Interviewer: The target is phosphoribosylformylglycinamidine synthase subunit PurS from Leptospira.

Target sequence: MFVAKINVTLKESVLDPQGQTVLRTLHDQGKNTVTDLRVGKYIEMKIDASSQSVAEALAKEICESVLVNQVIEAYRLVVEKL

Starting antibody Fv: VH: QVQLQESGPGLVAPSQSLSITCTVSGFSLTNYFVNWVRQPPGKGLEWLGMILTLGGTFYNSALKSRLSISKDNSKSQVFLKMNSLHTDDTARYYCARFHNDALDYWGQGTTLTVSS VL: DIVLTQSPASLSASVGETVTITCRASGNADDVLAWYQQKQGKSPQLLVYSAKNLFDGVPSRFSGSGSGTQYSLKINSLQPEDFGSYYCQHFDDMAVTFGGGTKLEIK

This is the structural model for those sequences.
């Protein structure tokens, strides 16, 4: 049994309206030392697989087909044995 | 009974395309990966690529530009396409089921000869 | 990318002898190592998976061993049906890699 830990963020070249809104709010409150802010998603999924290599292959497939819009998003994937 | 069976054209001219069908029974393509492997006459085994349960594909990097693997889960079929054939592509082509980091069941293979 | 090197490339032996074939990986294979037998004109057949586990129906005279970068297939008391070619295989980074093979011939 494995767990896939996935961070999904907008690509740096893509405008992040939620991040921009939060950043503006911080600046309105005087927190001007915060120069950038981006918001993403964190996903955990448990995978019943025969090995680490199989779990990684399945997790990557799921990320790229279901969880991540690769046109506008990037992801980081870590698979750990439970 | 787990079974895989390849079906292909046998003889193809250089520069043409290869299409081979692997028909499986005794298991579901939604539960197992399937791999393509070839063997030139008198030579060793060369992995070509695999297709995963959701249809994702991975290929031998040396051949990736010429290969395409797809499947039809409802027909229990996996397809191999290879473009721009050379005489070096003459080989026996196998499909095999992936389980436990190994290829546990293989088809009988189908021979492709690339000759003018 | 891990490269597998099998030795010897060919081997002659008599029925009843015990033989060992080796597979060296260019990096740690982490016991992800399978062995196949291929008789002349036939498809490969799985013998061993995960370095040491016999596949269903494989005679107990076959055994796998090793760890890290060094793996072996041992065949005790060779039978006439054991002559043919043997391949090791690794899976990592979404790629399957085969060794170059060992041809086992009757002496």
């Amino acid at each position: 049994m494995f767990v896939a830990k996935i961070n999904v963020t907008l690509k740096e070249s893509v405008l992040d309206p939620q991040g921009q809104t939060v950043l503006r709010t911080l600046h309105d409150q005087g927190k001007n030392t915060v120069t950038d802010l981006r918001v993403g998603k964190y996903i955990e999924m448990k995978i019943d697989a025969s090995s680490q290599s199989v779990a990684e292959a399945l997790a990557k497939e799921i990320c790229e087909s279901v969880l991540v819009n690769q046109v506008i998003e990037a992801y980081r994937l870590v698979v750990e044995k439970l | 009974q787990v079974q895989l069976q390849e079906s292909g054209p046998g003889l193809v001219a250089p520069s043409q395309s290869l299409s081979i069908t692997c028909t499986v029974s005794g298991f579901s393509l939604t539960n197992y990966f399937v791999n393509w492997v070839r063997q030139p006459p008198g030579k060793g085994l060369e992995w070509l690529g695999m297709i995963l349960t959701l249809g994702g594909t991975f290929y031998n990097s040396a051949l990736k530009s010429r290969l395409s693997i797809s499947k039809d889960n409802s027909k229990s079929q996996v397809f191999l396409k290879m473009n721009s054939l050379h005489t070096d592509d003459t080989a026996r082509y196998y499909c095999a089921r992936f389980h436990n980091d190994a290829l546990d069941y293989w088809g009988q293979g189908t021979t492709l000869t690339v000759s003018s | 990318d891990i490269v597998l090197t099998q030795s010897p490339a060919s081997l002659s032996a008599s029925v009843g002898e015990t033989v060992t074939i080796t597979c060296r990986a260019s990096g740690n294979a982490d016991d992800v190592l399978a062995w196949y037998q291929q008789k002349q004109g036939k498809s490969p057949q799985l013998l061993v998976y995960s370095a040491k586990n016999l596949f269903d129906g494989v005679p107990s005279r076959f055994s796998g061993s090793g760890s890290g970068t060094q793996y072996s297939l041992k065949i005790n008391s060779l039978q006439p049906e054991d002559f043919g070619s043997y391949y090791c295989q690794h899976f990592d980074d979404m790629a399957v890699t085969f060794g170059g093979g060992t041809k086992l011939e009757i002496k």

Designer: All structures and outcomes here are computed rather than measured, with each effect reflecting how a predicted interface scores.

Interviewer: Numbering each chain sequentially, the first round is G to Y at position 55 of VH, in CDR-H2. The glycine's backbone hydrogen-bonds to target E61. What happens?

Designer: Computed binding stays about level, and the starting design remains the current lead. Tyrosine keeps the backbone bond, and elsewhere VH F98 meets target V54 while VH D101 bonds to target S50. The ring itself finds no partner, which may be why it adds little.

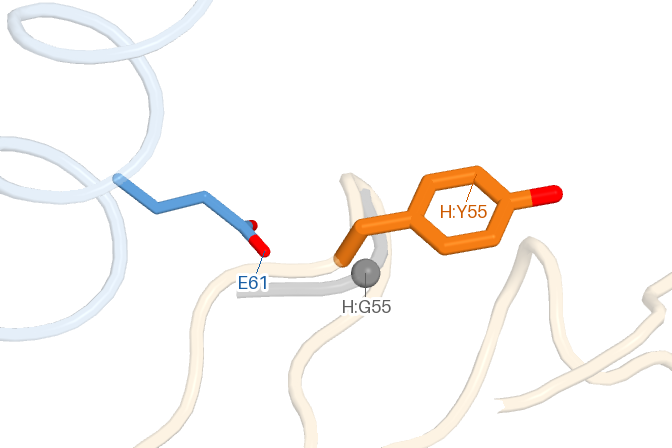
G to Y at VH position 55 beside target E61, with the old side chain gray, the new one orange and target residues blue. Only one of the repeated predictions is pictured each time, with dashes for its possible hydrogen bonds; the text goes by what most predictions agree on, which may be fewer bonds.

Interviewer: Next is M to K at position 94 of VL, in CDR-L3. The methionine lies against target E56, A57 and K60.

Designer: Predicted binding is weaker, so methionine stays. The variant has no reliable pose to inspect, though a positive charge near target K60 could be unwelcome.

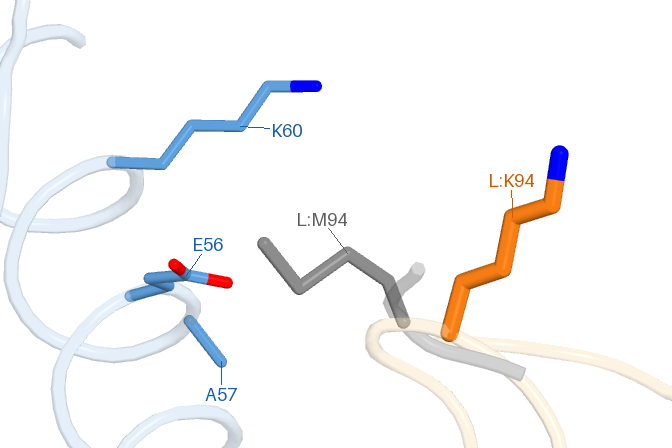
M to K at VL position 94, with target E56, A57 and K60.

Interviewer: What about D to G at position 92 of VL? That aspartate sits near target E56, another negative charge.

Designer: The modelled interface improves, and this becomes the current lead. Glycine only grazes target S53, but VH F58 now reaches target A57, VH F98 meets target V54, and VH D101 bonds to target S50. Removing the repulsion probably lets the antibody settle more closely.

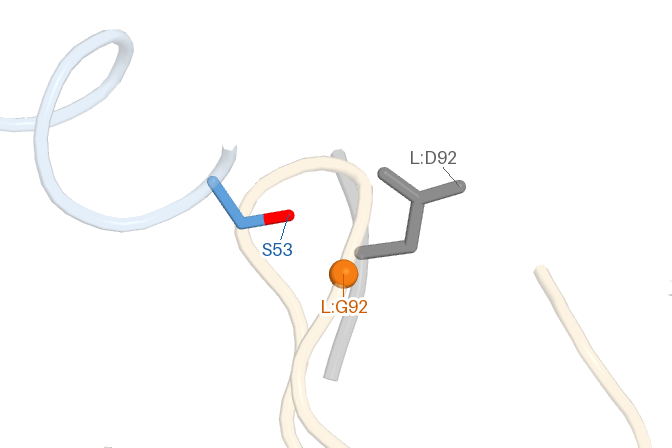
D to G at VL position 92, with target S53.

Interviewer: Now come F to W at position 33 of VH, D to K at position 93 of VL, and M to G at position 94 of VL. In the current lead, these residues respectively touch target L58, brush S53, and rest on E56 and K60.

Designer: Computed binding goes up, and all three carry forward. VH W33, in CDR-H1, covers target V54 and A57. VL K93 still brushes target S53, VL G94 has no lasting contact, and VH T53 loses its hydrogen bonds to target E61. A broad ring plausibly suits that small nonpolar patch, but this round cannot apportion the credit.

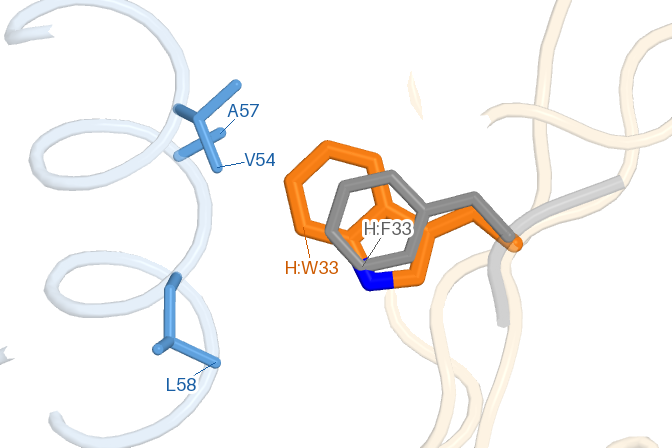
F to W at VH position 33, with target V54, A57 and L58.

Interviewer: Within VH, take N to K at position 31, G to K at position 56, and F to Y at position 58. N31 has no stable contact, G56 bonds through its backbone to target E61, and F58 leans on target A57 and K60.

Designer: By the score it is roughly a tie, so the current lead stands. VH K31 remains unengaged. VH K56 keeps the backbone bond, lies along target K60 and E61, and forms a salt bridge with E64, at the price of nearing K60's positive charge. VH Y58 makes only light contact, while VH T53 regains a bond to target E61. The gains and costs may cancel.

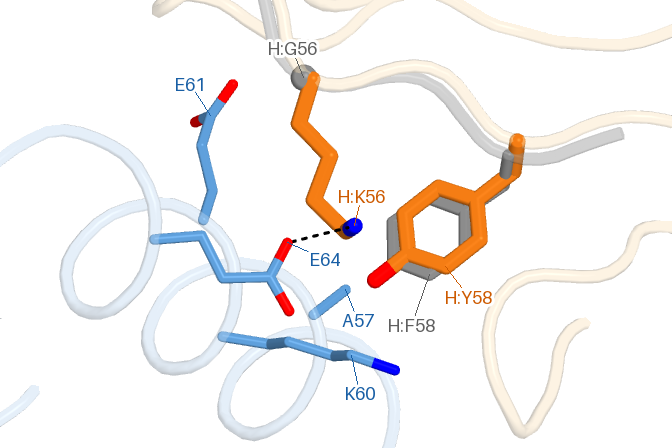
G to K at position 56 and F to Y at position 58 of VH, with target A57, K60, E61 and E64.

Interviewer: The next round combines L to F at position 54 and G to N at position 55 of VH with F to M at position 91 of VL. Both VH residues make backbone bonds to target E61, which L54 also rests against. VL F91 lies on target S53 and V54, with a backbone bond to S53.

Designer: The modelled interface deteriorates sharply, and the set is dropped. The backbone bonds survive, VH T53 adds its own to target E61, and VH F54 even reaches target I62. However, VL M91 loses target V54. That loss may contribute, as may crowding in CDR-H2.

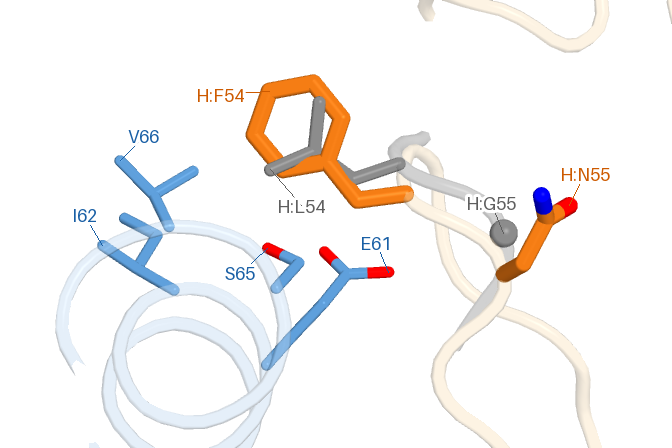
L to F at position 54 and G to N at position 55 of VH, with target E61, I62, S65 and V66.

Interviewer: How does D to I at position 101 of VH fare? This CDR-H3 aspartate hydrogen-bonds to target S50 and S51.

Designer: It is predicted to diminish binding, so aspartate stays. Isoleucine merely skims those loop serines and target V54. Its hydrocarbon side chain cannot accept hydrogen bonds, which likely explains the decline.

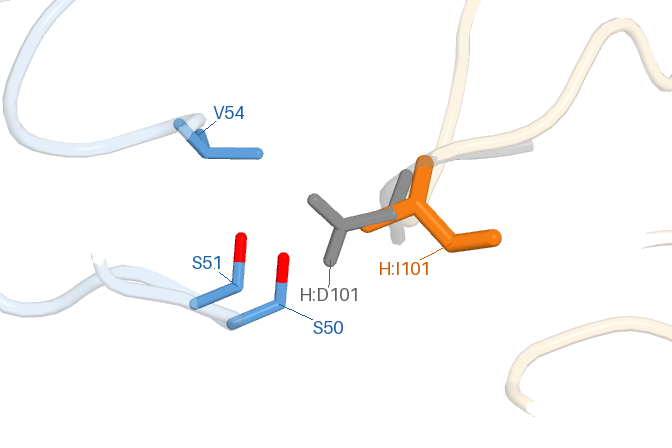
D to I at VH position 101, with target S50, S51 and V54.

Interviewer: And W to L at position 33 of VH, where tryptophan covers target V54 and A57?

Designer: Predicted binding is much weaker, and tryptophan is retained. No dependable pose emerges. Leucine is also nonpolar, so I suspect the site needs the breadth of an aromatic ring.

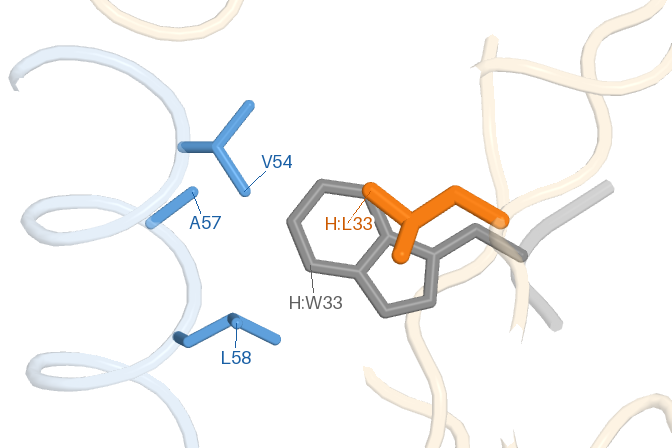
W to L at VH position 33, with target V54, A57 and L58.

Interviewer: Consider L to W at position 52 of VH. This CDR-H2 leucine nestles against target A57 and E61.

Designer: That variant is far inferior by the score and is set aside. Its placement on the target is uncertain, but tryptophan may simply not fit where leucine meets the helix.

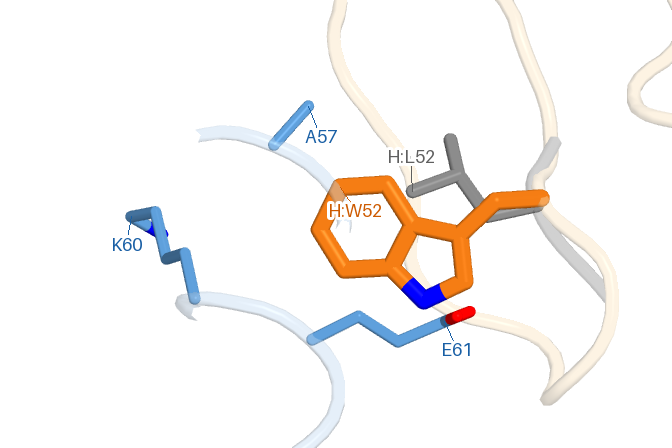
L to W at VH position 52, overlaid on the current lead's pose, with target A57, K60 and E61.

Interviewer: Then there is F to I at position 91 of VL, replacing the ring that lies on target S53 and V54.

Designer: Computed binding goes down steeply, so phenylalanine remains. Isoleucine keeps the backbone bond to target S53 but no longer packs against either residue. A shorter, branched side chain apparently cannot cover the same surface.

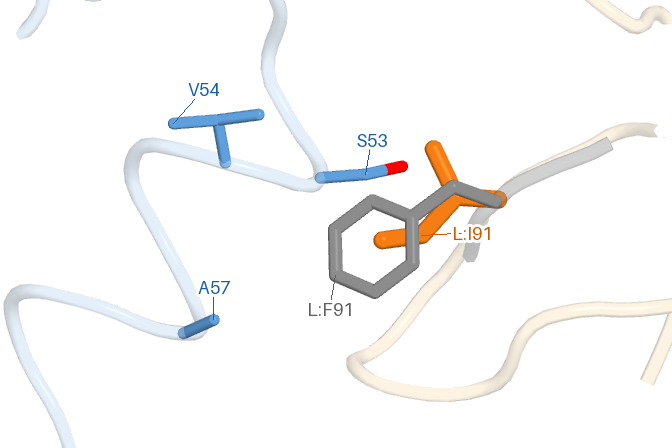
F to I at VL position 91, with target S53, V54 and A57.

Interviewer: Back in VH, we have L to H at position 52, G to T at position 55, and D to F at position 101. L52 touches target A57 and E61, G55's backbone bonds to E61, and D101 bonds to S50 and S51.

Designer: Together they are predicted to diminish binding greatly, and none is kept. There is no trustworthy pose. Phenylalanine cannot reproduce the bonds to the serines, and histidine may fit the helix poorly, but their effects cannot be separated.

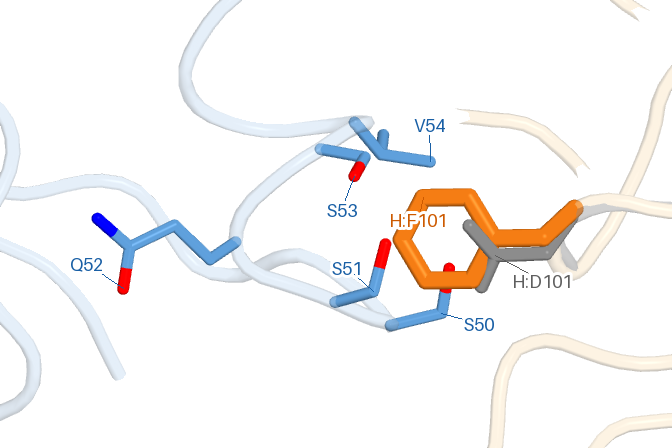
D to F at VH position 101, overlaid on the current lead's pose, with target S50, S51, Q52, S53 and V54.

Interviewer: What of L to I at position 52 of VH, with F to V at position 91 and G to T at position 92 of VL? The leucine contacts target A57 and E61, the phenylalanine sits on S53 and V54, and the glycine grazes S53.

Designer: The modelled interface deteriorates badly, leaving the current lead in place. The pose is unresolved. Valine may share isoleucine's shortcoming at VL position 91, though either accompanying replacement could also hurt.

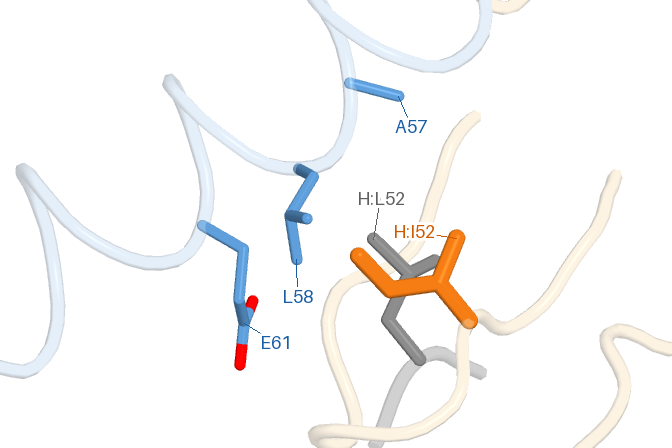
L to I at VH position 52, with target A57, L58 and E61.

Interviewer: Suppose F to M at position 91 of VL is made alone, again replacing the ring on target S53 and V54.

Designer: Predicted binding is weaker, and it is not adopted. Methionine holds its packing and backbone bond at target S53 but misses V54, while VH T53 gains a backbone bond to target E61. Partial coverage could explain why it costs less than isoleucine. The decline is also milder than in the earlier combination, suggesting that the replacements at VH positions 54 and 55 add to the cost there.

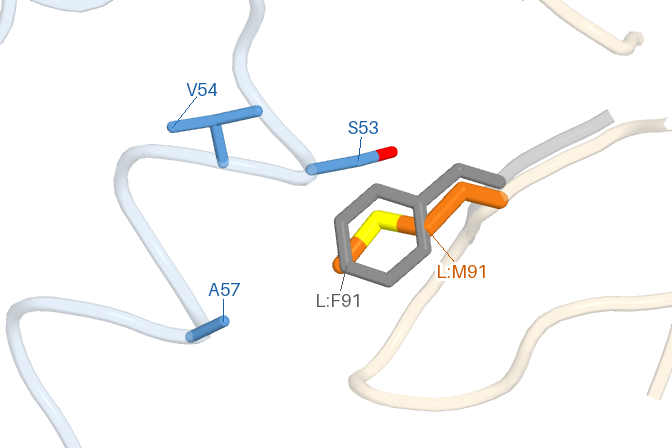
F to M at VL position 91, with target S53, V54 and A57.

Interviewer: Another round has L to S at position 52 and G to A at position 56 of VH, plus V to A at position 32 of VL. L52 meets target A57 and E61, G56's backbone bonds to E61, and V32, in CDR-L1, just brushes target S51.

Designer: Computed binding goes down a long way, so all three are discarded. No convincing pose is found. Losing the leucine's packing is one candidate, but this combination cannot establish it.

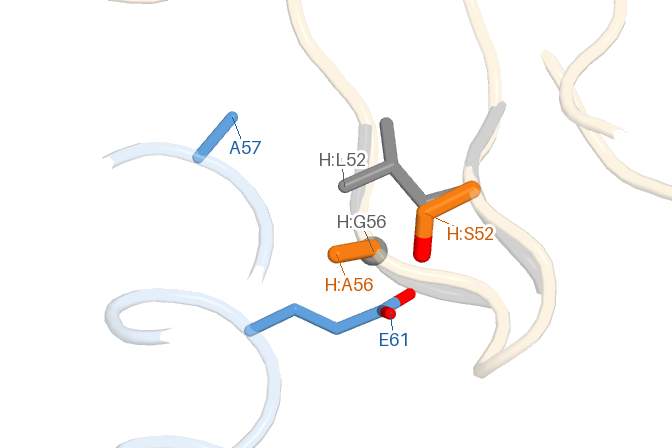
L to S at position 52 and G to A at position 56 of VH, overlaid on the current lead's pose, with target A57 and E61.

Interviewer: How about L to A at position 54 of VH? Leucine there rests on target E61 and bonds to it through the backbone.

Designer: The result is markedly inferior by the score, and leucine stays. Alanine preserves both interactions, so the contacts do not explain the drop. Perhaps leucine's bulk supports the loop or buries more surface.

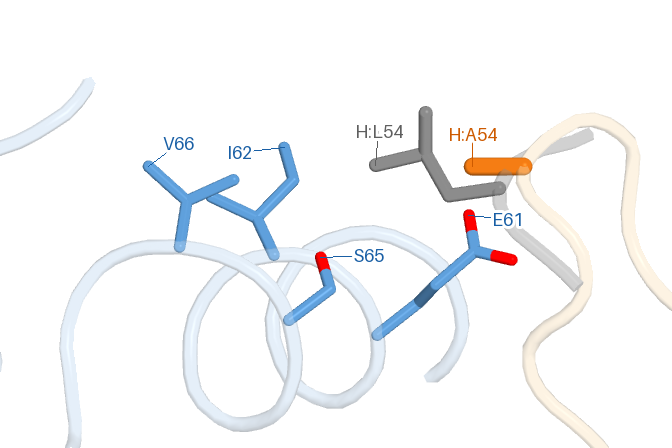
L to A at VH position 54, with target E61, I62, S65 and V66.

Interviewer: And L to S at position 52 of VH by itself, at the contact with target A57 and E61?

Designer: Predicted binding is far weaker, and the current lead is unchanged. Again the pose is unreliable. This replacement alone is enough to cause a large drop like that of the earlier combination. With tryptophan also faring poorly, the site seems to prefer a medium-sized nonpolar side chain.

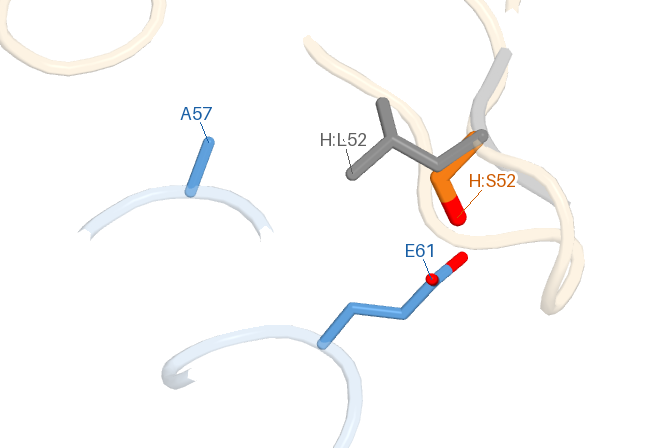
L to S at VH position 52, overlaid on the current lead's pose, with target A57 and E61.

Interviewer: K to D at position 93 of VL restores the starting residue. The lysine only brushes target S53. What follows?

Designer: Computed binding hardly moves, and lysine is kept. Aspartate comes near the like charge of target E56 without an evident penalty. This suggests that the earlier three-part gain owes more to VH W33, VL G94 or both.

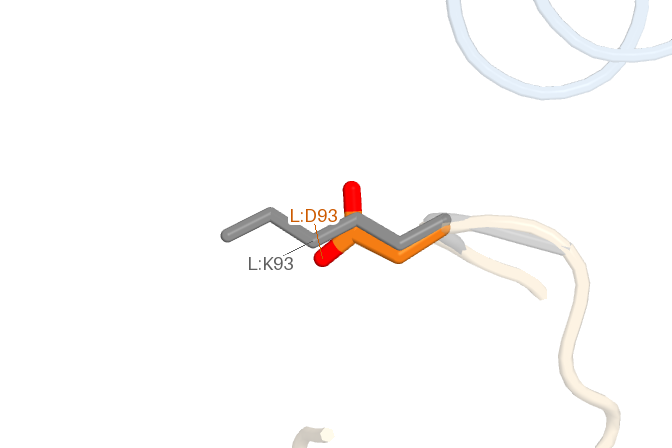
K to D at VL position 93, with no target residue close enough to be drawn.

Interviewer: Take G to L at position 56 of VH, where glycine offers its backbone bond to target E61.

Designer: This is predicted to boost binding and becomes the current lead. Leucine keeps that bond and lies against target K60 and E61. VH T53 regains its hydrogen bonds to target E61 and VH L54 reaches target S65, although VL F91 loses its backbone bond to target S53. Leucine probably covers the hydrocarbon stems of those charged residues without the repulsion lysine brings.

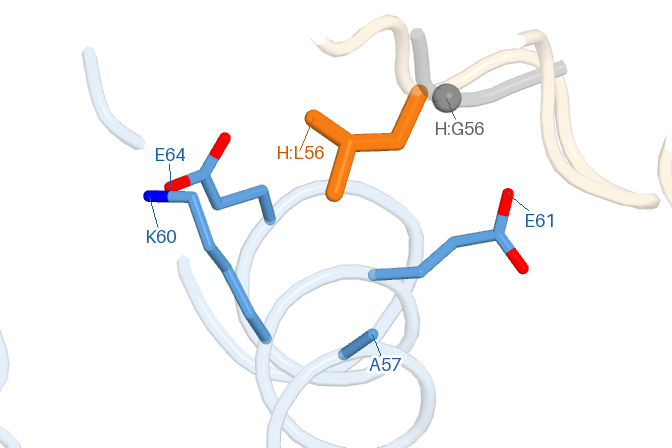
G to L at VH position 56, with target A57, K60, E61 and E64.

Interviewer: Which design comes out best overall?

Designer: That one, with W33 and L56 in VH and G92, K93 and G94 in VL. It is far superior to the start by the score, though its predicted interface is only moderately confident.

Final sequence: VH: QVQLQESGPGLVAPSQSLSITCTVSGFSLTNYWVNWVRQPPGKGLEWLGMILTLGLTFYNSALKSRLSISKDNSKSQVFLKMNSLHTDDTARYYCARFHNDALDYWGQGTTLTVSS VL: DIVLTQSPASLSASVGETVTITCRASGNADDVLAWYQQKQGKSPQLLVYSAKNLFDGVPSRFSGSGSGTQYSLKINSLQPEDFGSYYCQHFGKGAVTFGGGTKLEIK

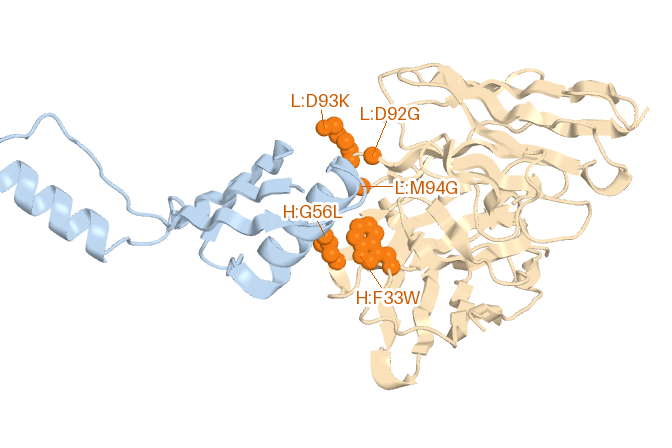
The whole final complex, with the target pale blue, the binder pale orange and side chains that differ from the start as orange spheres.

Interviewer: What does this target want from a binder?

Designer: The predictions favor close nonpolar coverage of its helix, supported by hydrogen bonds. Around target S53, V54 and A57, they favor aromatic rings at VH position 33 and VL position 91, with VH F58 and F98 adding contact. Around target E61, they favor leucines at VH positions 52, 54 and 56, while the backbone of VH residues 53 to 56 bonds to that glutamate. At target S50 and S51, they favor a hydrogen-bond acceptor such as VH D101.

They argue against swapping the rings at VH 33 and VL 91 for aliphatic side chains, making VH 52 bulky or small and polar, shrinking VH 54, or making VH 101 nonpolar. Also avoid aspartate at VL 92, near target E56, and lysine at VL 94, near target K60. VL 93 accepts either charge in these predictions.